# Nanobody replacements against a STAS domain

The target is a STAS domain-containing protein from Gammaproteobacteria, and the sequence may cover just one domain of it.

Target sequence: MSGARIVKRQQDELRVEGDLVFETVGPLLSEGVSLFGGGSRITIDLAGVGAIDSAGVALLLEWLSRARERGCSIAFRDVPDALWRIARLSNLDSLLPVAD

The site is mostly helical. Its hydrophobic residues include Val25, Val57, Ala58, Ile86 and Leu92, and its polar ones Ser54, Glu62, Arg66 and Glu69. Loops contribute Phe22, Glu23, Ile52 and Asp53.

The binder is a nanobody of 117 residues, numbered sequentially rather than by an antibody scheme.

Starting sequence: QVQLQESGGGLVEAGGSLRLSCLGSGLASDFLAVGWFRQAPGKEREFVASILLRVGYTNYADSVKGRFTISRDNAKNTVYLQMSSLKPEDTAVYYCAGLRRTGEVVWGQGTQVTVSS

Folding the sequences together gives this model.
């Protein structure tokens, strides 16, 4: 089973690596949220993400919700084409903030 | 302690239909997603379908797309898998699994589906 992990690159930048699927996303949920500080802006780099299923989409949406609760702004960079396809099919593409 | 309970399995002729149910306390409020998985004898458990509970987005394995429909009834804390045009190769134990908001994944005990030719 391939793992997934979060790598802290800089104070306001995280990178996600590995597959974002049912088997891998659970630990990442709370780990990512623990890094969301009030008043901060965090870029989440997805260039290292492999396979993605609905649990992967659920993770990203939950991170957005939890960041909002904490007054933290998050945005995604290098969103994989597979994730965009899932987001467009579910009309969620407008909900995924993209970093410049 | 939250548990998921499947029901609705059974024996059905090829071409027939069944509806599976996945019931869990707090399923509508405390879960981010629910998935159906299946395991045939001697094989690894495989993904069948999933639903994102907040927005209703659904995803299906290619082998069941067009034949199976996942849905939810939040008032009943239940997720359904409607199976139609069943084939003998759909024979398996079907499990539901839920991703909780805490990150915990909860599995049901499984329900047998047998499709006879």
């Amino acid at each position: 089973m391939s793992g997934a992990r979060i790598v802290k690159r800089q104070q306001d930048e995280l990178r996600v690596e590995g597959d974002l699927v049912f088997e891998t996303v659970g630990p990442l949920l709370s780990e990512g949220v623990s890094l969301f500080g009030g008043g901060s802006r965090i870029t989440i780099d997805l260039a290292g993400v492999g396979a993605i299923d609905s649990a992967g989409v659920a993770l990203l949406l939950e991170w957005l919700s939890r960041a909002r609760e904490r007054g933290c702004s998050i945005a995604f960079r290098d969103v994989p084409d597979a994730l965009w396809r899932i987001a467009r099919l579910s009309n969620l593409d407008s909900l995924l903030p993209v970093a410049d | 302690q939250v548990q998921l309970q499947e029901s609705g399995g059974g024996l059905v002729e090829a071409g027939g239909s069944l509806r599976l149910s996945c019931l869990g306390s707090g399923l509508a409020s405390d879960f981010l997603a629910v998935g159906w998985f299946r395991q045939a004898p001697g094989k690894e458990r495989e993904f069948v379908a999933s639903i994102l509970l907040r927005v209703g987005y659904t995803n299906y394995a290619d082998s069941v797309k067009g034949r199976f429909t996942i849905s939810r009834d939040n008032a009943k804390n239940t997720v359904y898998l409607q199976m139609s045009s069943l084939k003998p190769e759909d024979t398996a134990v079907y499990y539901c699994a839920g991703l909780r908001r805490t990150g915990e994944v909860v599995w049901g005990q499984g329900t047998q589906v047998t499709v006879s030719s």

Every structure and binding outcome here is a prediction, and none comes from a measurement. Each mutant is made from, and compared with, the best design so far, called the template.

## L32R

What happens when the binder's Leu32, in CDR1, becomes a long, positively charged arginine?

Result: The mutant ranks far lower. Leu32 rests against the target's Glu62, so arginine might seem a natural partner, but no reliable complex is predicted. The position may lack room for so long a side chain.

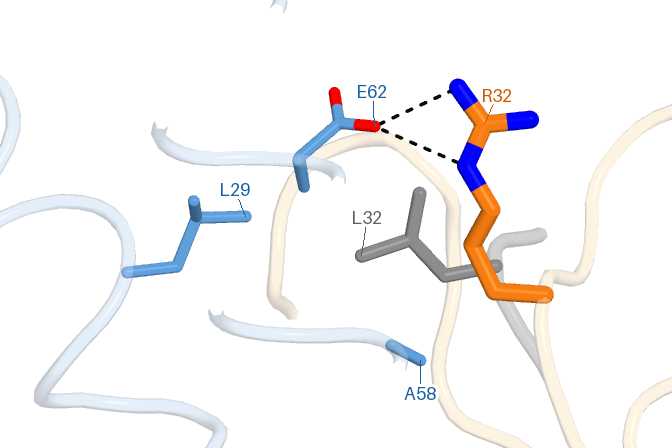
L32R near the target's Leu29, Ala58 and Glu62, with the old side chain gray, the new one orange and target residues blue. Only one of the repeated predictions is pictured each time, with dashes for its possible hydrogen bonds; the text counts only contacts that most of the models share.

## L32W

How does tryptophan fare at the same binder position?

Result: It underperforms badly in silico. Leucine's packing on the target's Glu62 gives way to an uncertain binding arrangement. Arginine and tryptophan differ in chemistry but are both large, which suggests a size limit.

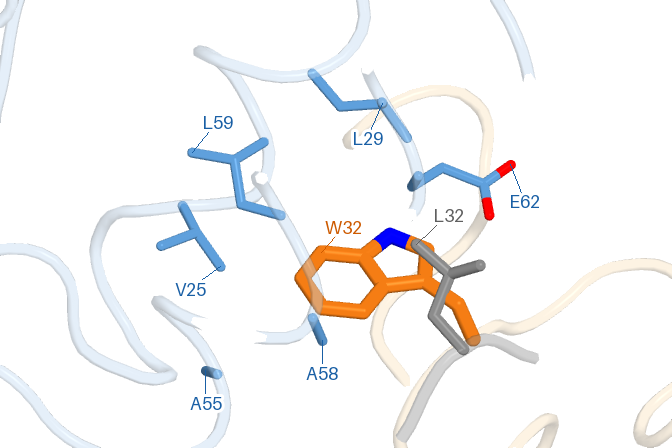
L32W with the target's Val25, Leu29, Ala58 and Glu62.

## L99N

What follows when the binder's Leu99, in CDR3, becomes polar asparagine?

Result: The replacement is predicted to be severely damaging. Leu99 packs against the target's Val25, whereas the mutant cannot be placed with confidence. An amide probably suits this hydrophobic spot poorly, since valine's side chain offers no hydrogen bonds.

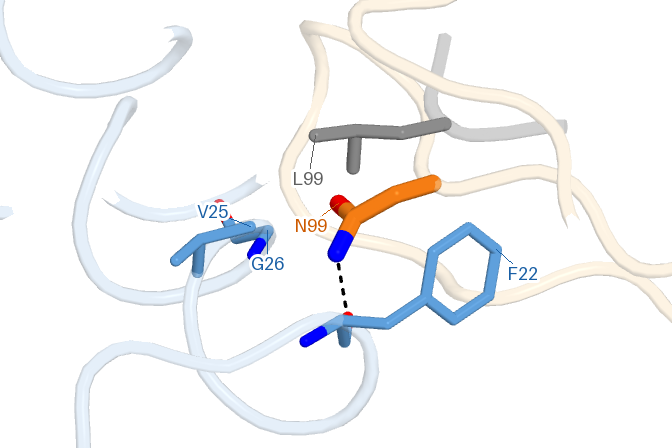
L99N beside the target's Phe22, Val25 and Gly26.

## L99V

And if the binder's Leu99 becomes valine, hydrophobic but shorter?

Result: This mutant ranks lower, though the drop is smaller than with asparagine. Again there is no dependable model of the complex. Hydrophobicity seems to help, but reaching the target's Val25 may also take leucine's length.

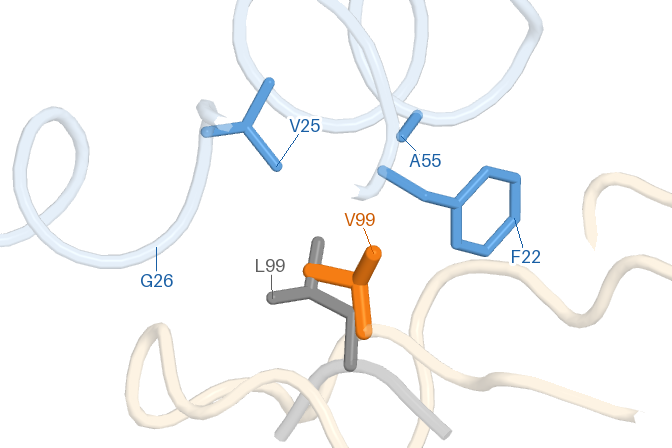
L99V with the target's Phe22, Val25, Gly26 and Ala55.

## A33Y and S50L

What comes of pairing A33Y in the binder's CDR1 with S50L in CDR2?

Result: The pair falls far below the template in the ranking. Ala33 touches the target's Phe22 and Ser50 hydrogen-bonds to the target's Ser54, but the mutant's placement is unresolved. Tyrosine may crowd the interface, and leucine lacks serine's hydroxyl. Either or both could be responsible.

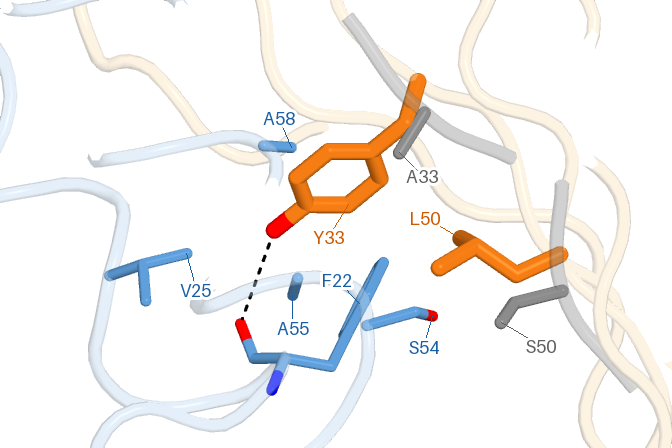
A33Y and S50L near the target's Phe22, Ser54 and Ala58.

## R101S

What does exchanging the binder's Arg101, in CDR3, for a small serine do?

Result: The replacement is predicted to be tolerated, and the template stays. Arginine forms a salt bridge with the target's Glu62 but also lies near the target's like-charged Arg66. Serine gives up both and makes a backbone hydrogen bond to Arg66. The losses and gains plausibly cancel.

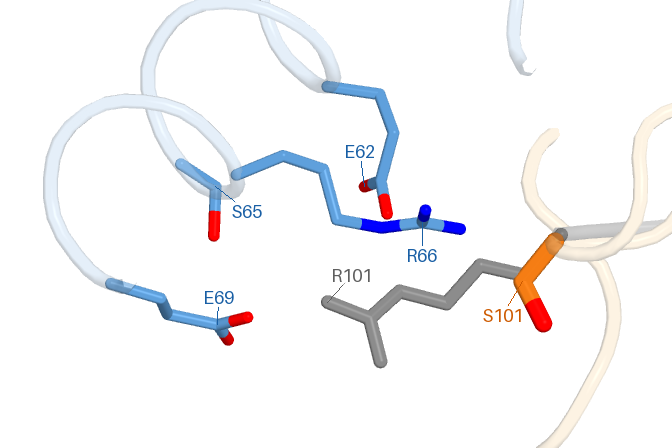
R101S with the target's Glu62, Ser65, Arg66 and Glu69.

## Y57L and R100T

How does the binder respond to Y57L in CDR2 together with R100T in CDR3?

Result: The mutant ranks about level and is not kept. Tyr57 lies against the target's Ile86, Leu89 and Ser90. Leucine drops the Leu89 contact but adds the target's Ser54, Val57 and Leu92, so an aliphatic side chain appears able to serve this largely hydrophobic patch. Binder position 100 only grazes the target's Leu29 either way, while the binder's Ala97 gains contact with the target's Phe22.

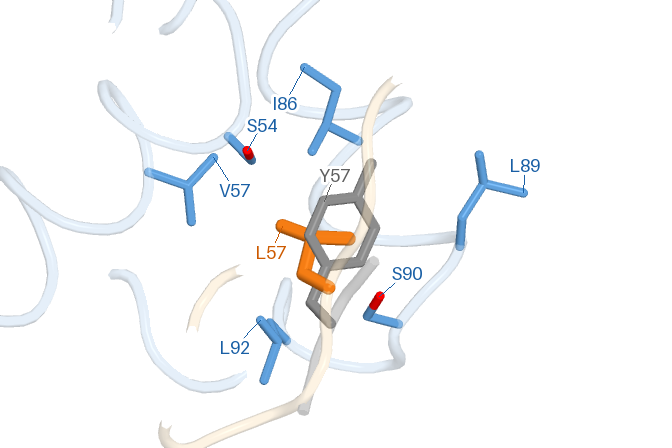
Y57L among the target's Ser54, Val57, Ile86, Leu89, Ser90 and Leu92.

## R54K

What if the binder's Arg54, in CDR2, becomes lysine, keeping its charge?

Result: The ranking hardly moves, so the template is unchanged. Arginine skims the target's Glu62 and Ser65, whereas lysine forms a salt bridge with Glu62. Water competes for exposed charges, which may be why the bridge brings no predicted gain.

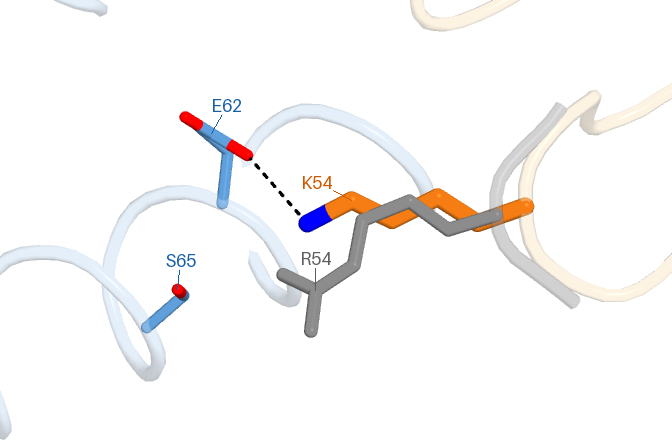
R54K beside the target's Glu62 and Ser65.

## V34L

What is the effect of lengthening the binder's Val34, in CDR1, to leucine?

Result: The mutant performs much like the template in silico and is set aside. Both side chains make only glancing contact with the target's Phe22, so the extra carbon appears to add little.

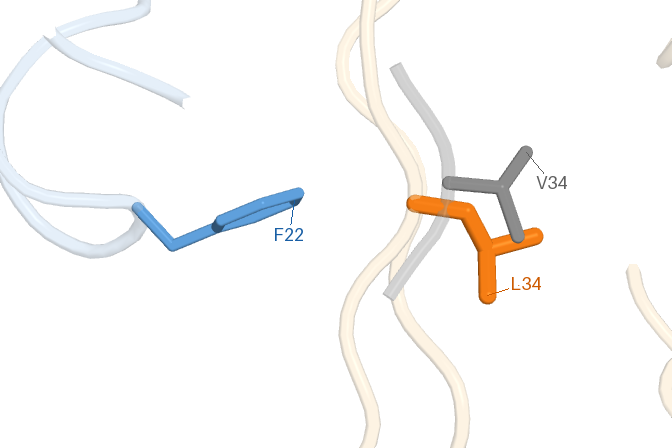
V34L near the target's Phe22.

## V34M

How does flexible, unbranched methionine do in place of the binder's Val34?

Result: It outperforms the template in silico, and V34M is carried forward. Met34 is still only marginally in touch with the target's Phe22. Elsewhere, the binder's Ala97 settles against Phe22 and its Leu52 leaves the target's Ser54. Methionine may adjust the nanobody's own packing, but the contacts do not clearly explain the gain.

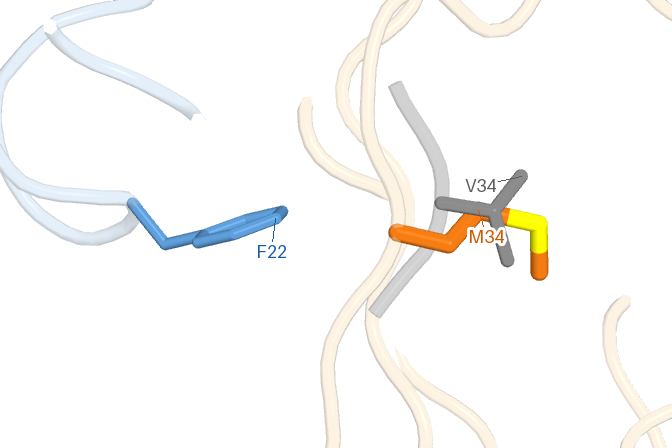
V34M near the target's Phe22.

## G98A and V105N

What happens when the binder's CDR3 takes both G98A and V105N?

Result: The pair is predicted to be advantageous, and both replacements join the template. Val105 hardly meets the target's Phe22, but Asn105 packs against it and hydrogen-bonds to its backbone. Binder position 98 remains peripheral to Phe22, though alanine could stiffen the loop. The binder's Tyr57 also gains contact with the target's Ser54. The new bond is a plausible cause, but neither replacement is tested alone.

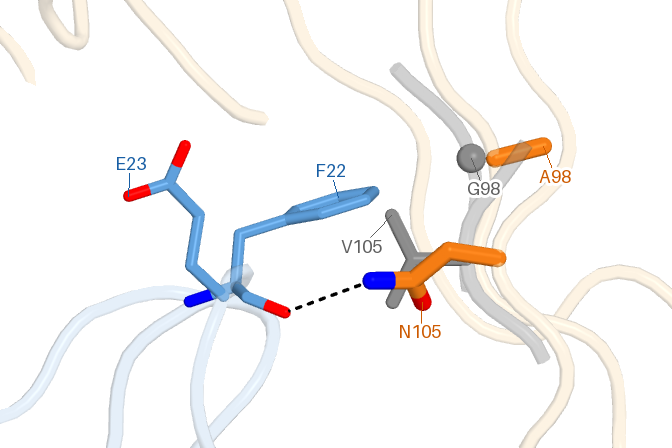
V105N and G98A with the target's Phe22 and Glu23.

## A98I

What if the binder's new Ala98 grows into isoleucine?

Result: The mutant ranks lower, so alanine stays. Both residues merely brush the target's Phe22, leaving the drop unexplained by contacts. The branched side chain may disturb the base of CDR3.

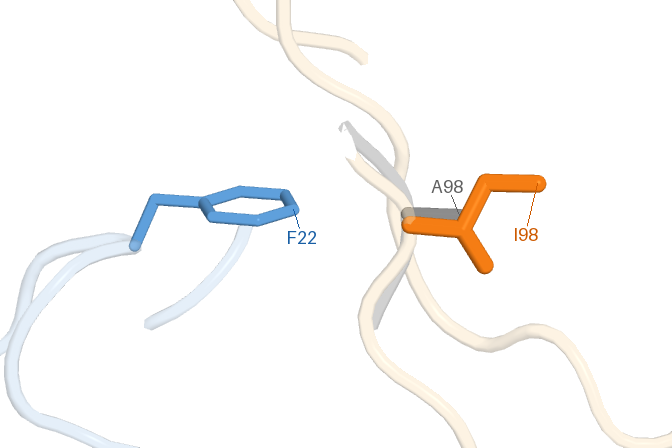
A98I near the target's Phe22.

## L52V and G103L

How does the binder fare with L52V in CDR2 and G103L in CDR3?

Result: This mutant underperforms by a wide margin in silico. Binder position 52 keeps the target's Val57 but trades Ala58 for Ser54. Gly103 only skirts the target, whereas Leu103 presses on the target's Val25, Gly26, Leu29 and Leu59. The binder's Leu32 and Ala33 also gain the target's Ala58 and Ser54, respectively.

More contact need not mean a better fit. Losing glycine's flexibility or leucine's reach could be the cost, and this pair cannot separate them.

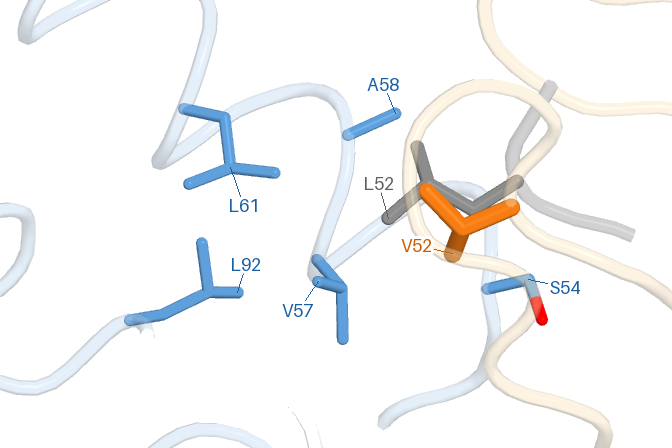
L52V with the target's Ser54, Val57, Ala58, Leu61 and Leu92.

## L32I

What happens when the binder's Leu32 becomes its isomer, isoleucine?

Result: The predictions show essentially no change, and Leu32 is retained. Packing shifts from the target's Glu62 to its Ala58, and the binder's Leu52 picks up the target's Leu61. Taken with arginine and tryptophan, this suggests that the position suits a medium-sized aliphatic residue.

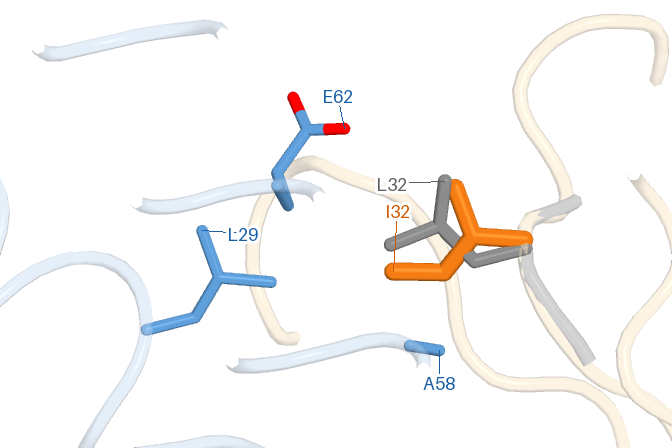
L32I beside the target's Leu29, Ala58 and Glu62.

## I51V

What does shortening the binder's Ile51, in CDR2, to valine do?

Result: The replacement is neutral in silico and is not adopted. Either residue has only slight contact with the target's Ser54, so the missing methyl group probably matters little to the interface.

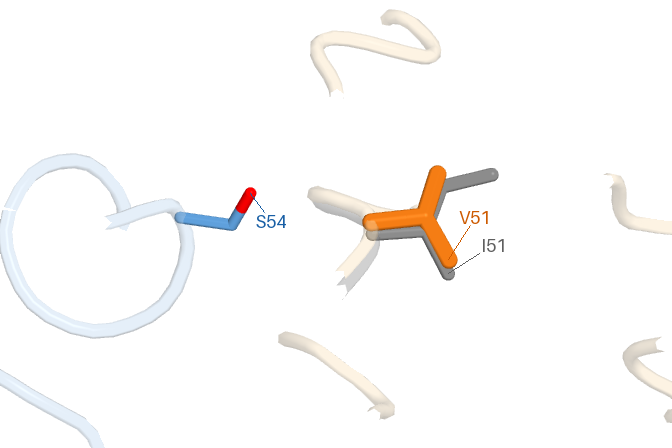
I51V near the target's Ser54.

## A97I

What follows when the binder's Ala97, at the start of CDR3, becomes isoleucine?

Result: The mutant ranks higher and becomes the template. Both residues pack on the target's Phe22, but isoleucine offers the ring more hydrophobic surface. The target's Ser54 is also engaged more closely: the binder's Ala33 packs on it, Ser50 hydrogen-bonds to its backbone, and Ile51 makes a backbone hydrogen bond to it. A fuller fit at Phe22 may seat these neighbors better.

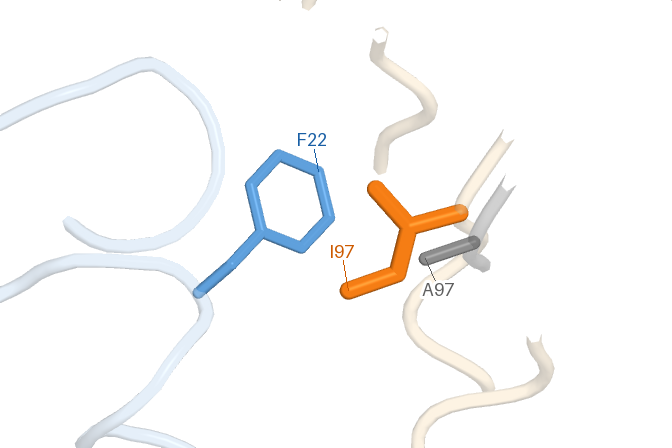
A97I with the target's Phe22.

## M34V and N105V

What if M34V and N105V return these two binder positions to their starting valines?

Result: The combination is predicted to be strongly damaging and is discarded. Val105 cannot make asparagine's hydrogen bond to the backbone of the target's Phe22, while binder position 34 remains at the margin. The binder's Phe37 loses the target's Glu23, and its Ala33 packing and Ser50 backbone bond with the target's Ser54 disappear.

New contacts, including a salt bridge from the binder's Arg54 to the target's Glu62, do not compensate. The result agrees with the earlier gains but does not divide the loss between the two replacements.

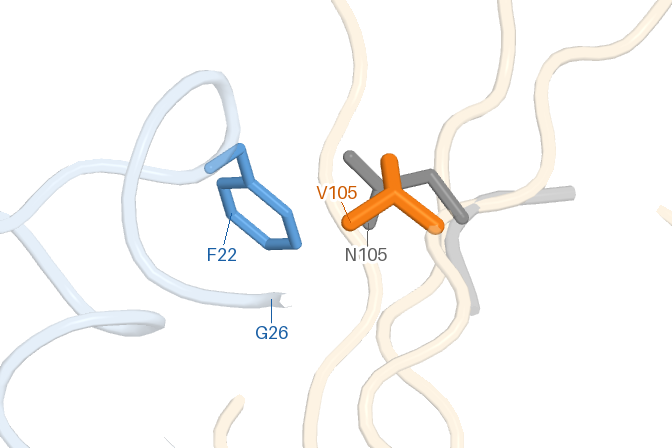
N105V beside the target's Phe22 and Gly26.

## The resulting design

The best design carries V34M, A97I, G98A and V105N. It ranks far higher than the start, and its predicted interface is moderately confident.

Final sequence: QVQLQESGGGLVEAGGSLRLSCLGSGLASDFLAMGWFRQAPGKEREFVASILLRVGYTNYADSVKGRFTISRDNAKNTVYLQMSSLKPEDTAVYYCIALRRTGENVWGQGTQVTVSS

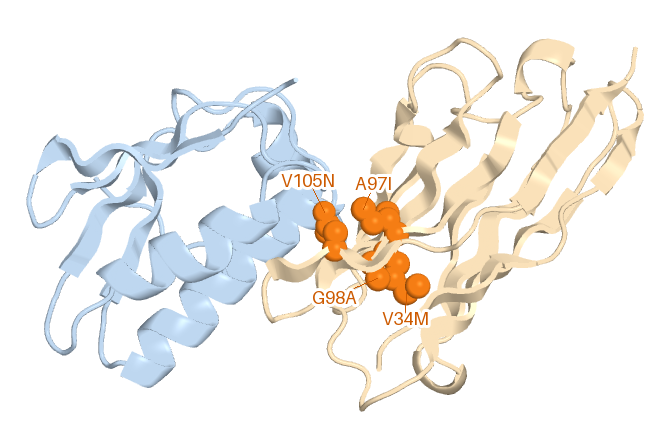
The whole final complex, with the target pale blue, the binder pale orange and side chains that differ from the start as orange spheres.

## What this target wants from a binder

The predictions favor surrounding the target's Phe22. The binder's Ala33, Phe37, Ser50, Ile97 and Leu99 pack against it, and Asn105 hydrogen-bonds to its backbone. Isoleucine is preferred over alanine at binder position 97, while Asn105 is supported only by paired replacements. Nearby, the binder does best with methionine at 34, perhaps indirectly, and with a small residue at 98.

The target's Ser54 is the modelled polar anchor, bonded by the binder's Ser50 and through the backbones of its Ile51 and Tyr57. Around it, hydrophobic side chains of suitable size are favored: leucine at binder position 99 for the target's Val25, and leucine or isoleucine at 32 near the target's Ala58. The binder's Leu52, Val55 and Tyr57 cover the target's patch of Val57, Ala58, Ile86 and Leu92.

Salt bridges to the target's Glu62 appear optional, since neither removing nor adding one shifts the ranking appreciably. In the binder, the predictions argue against large residues at 32, shorter or polar ones at 99 and isoleucine at 98. They also disfavor the pairs A33Y with S50L, L52V with G103L, and M34V with N105V.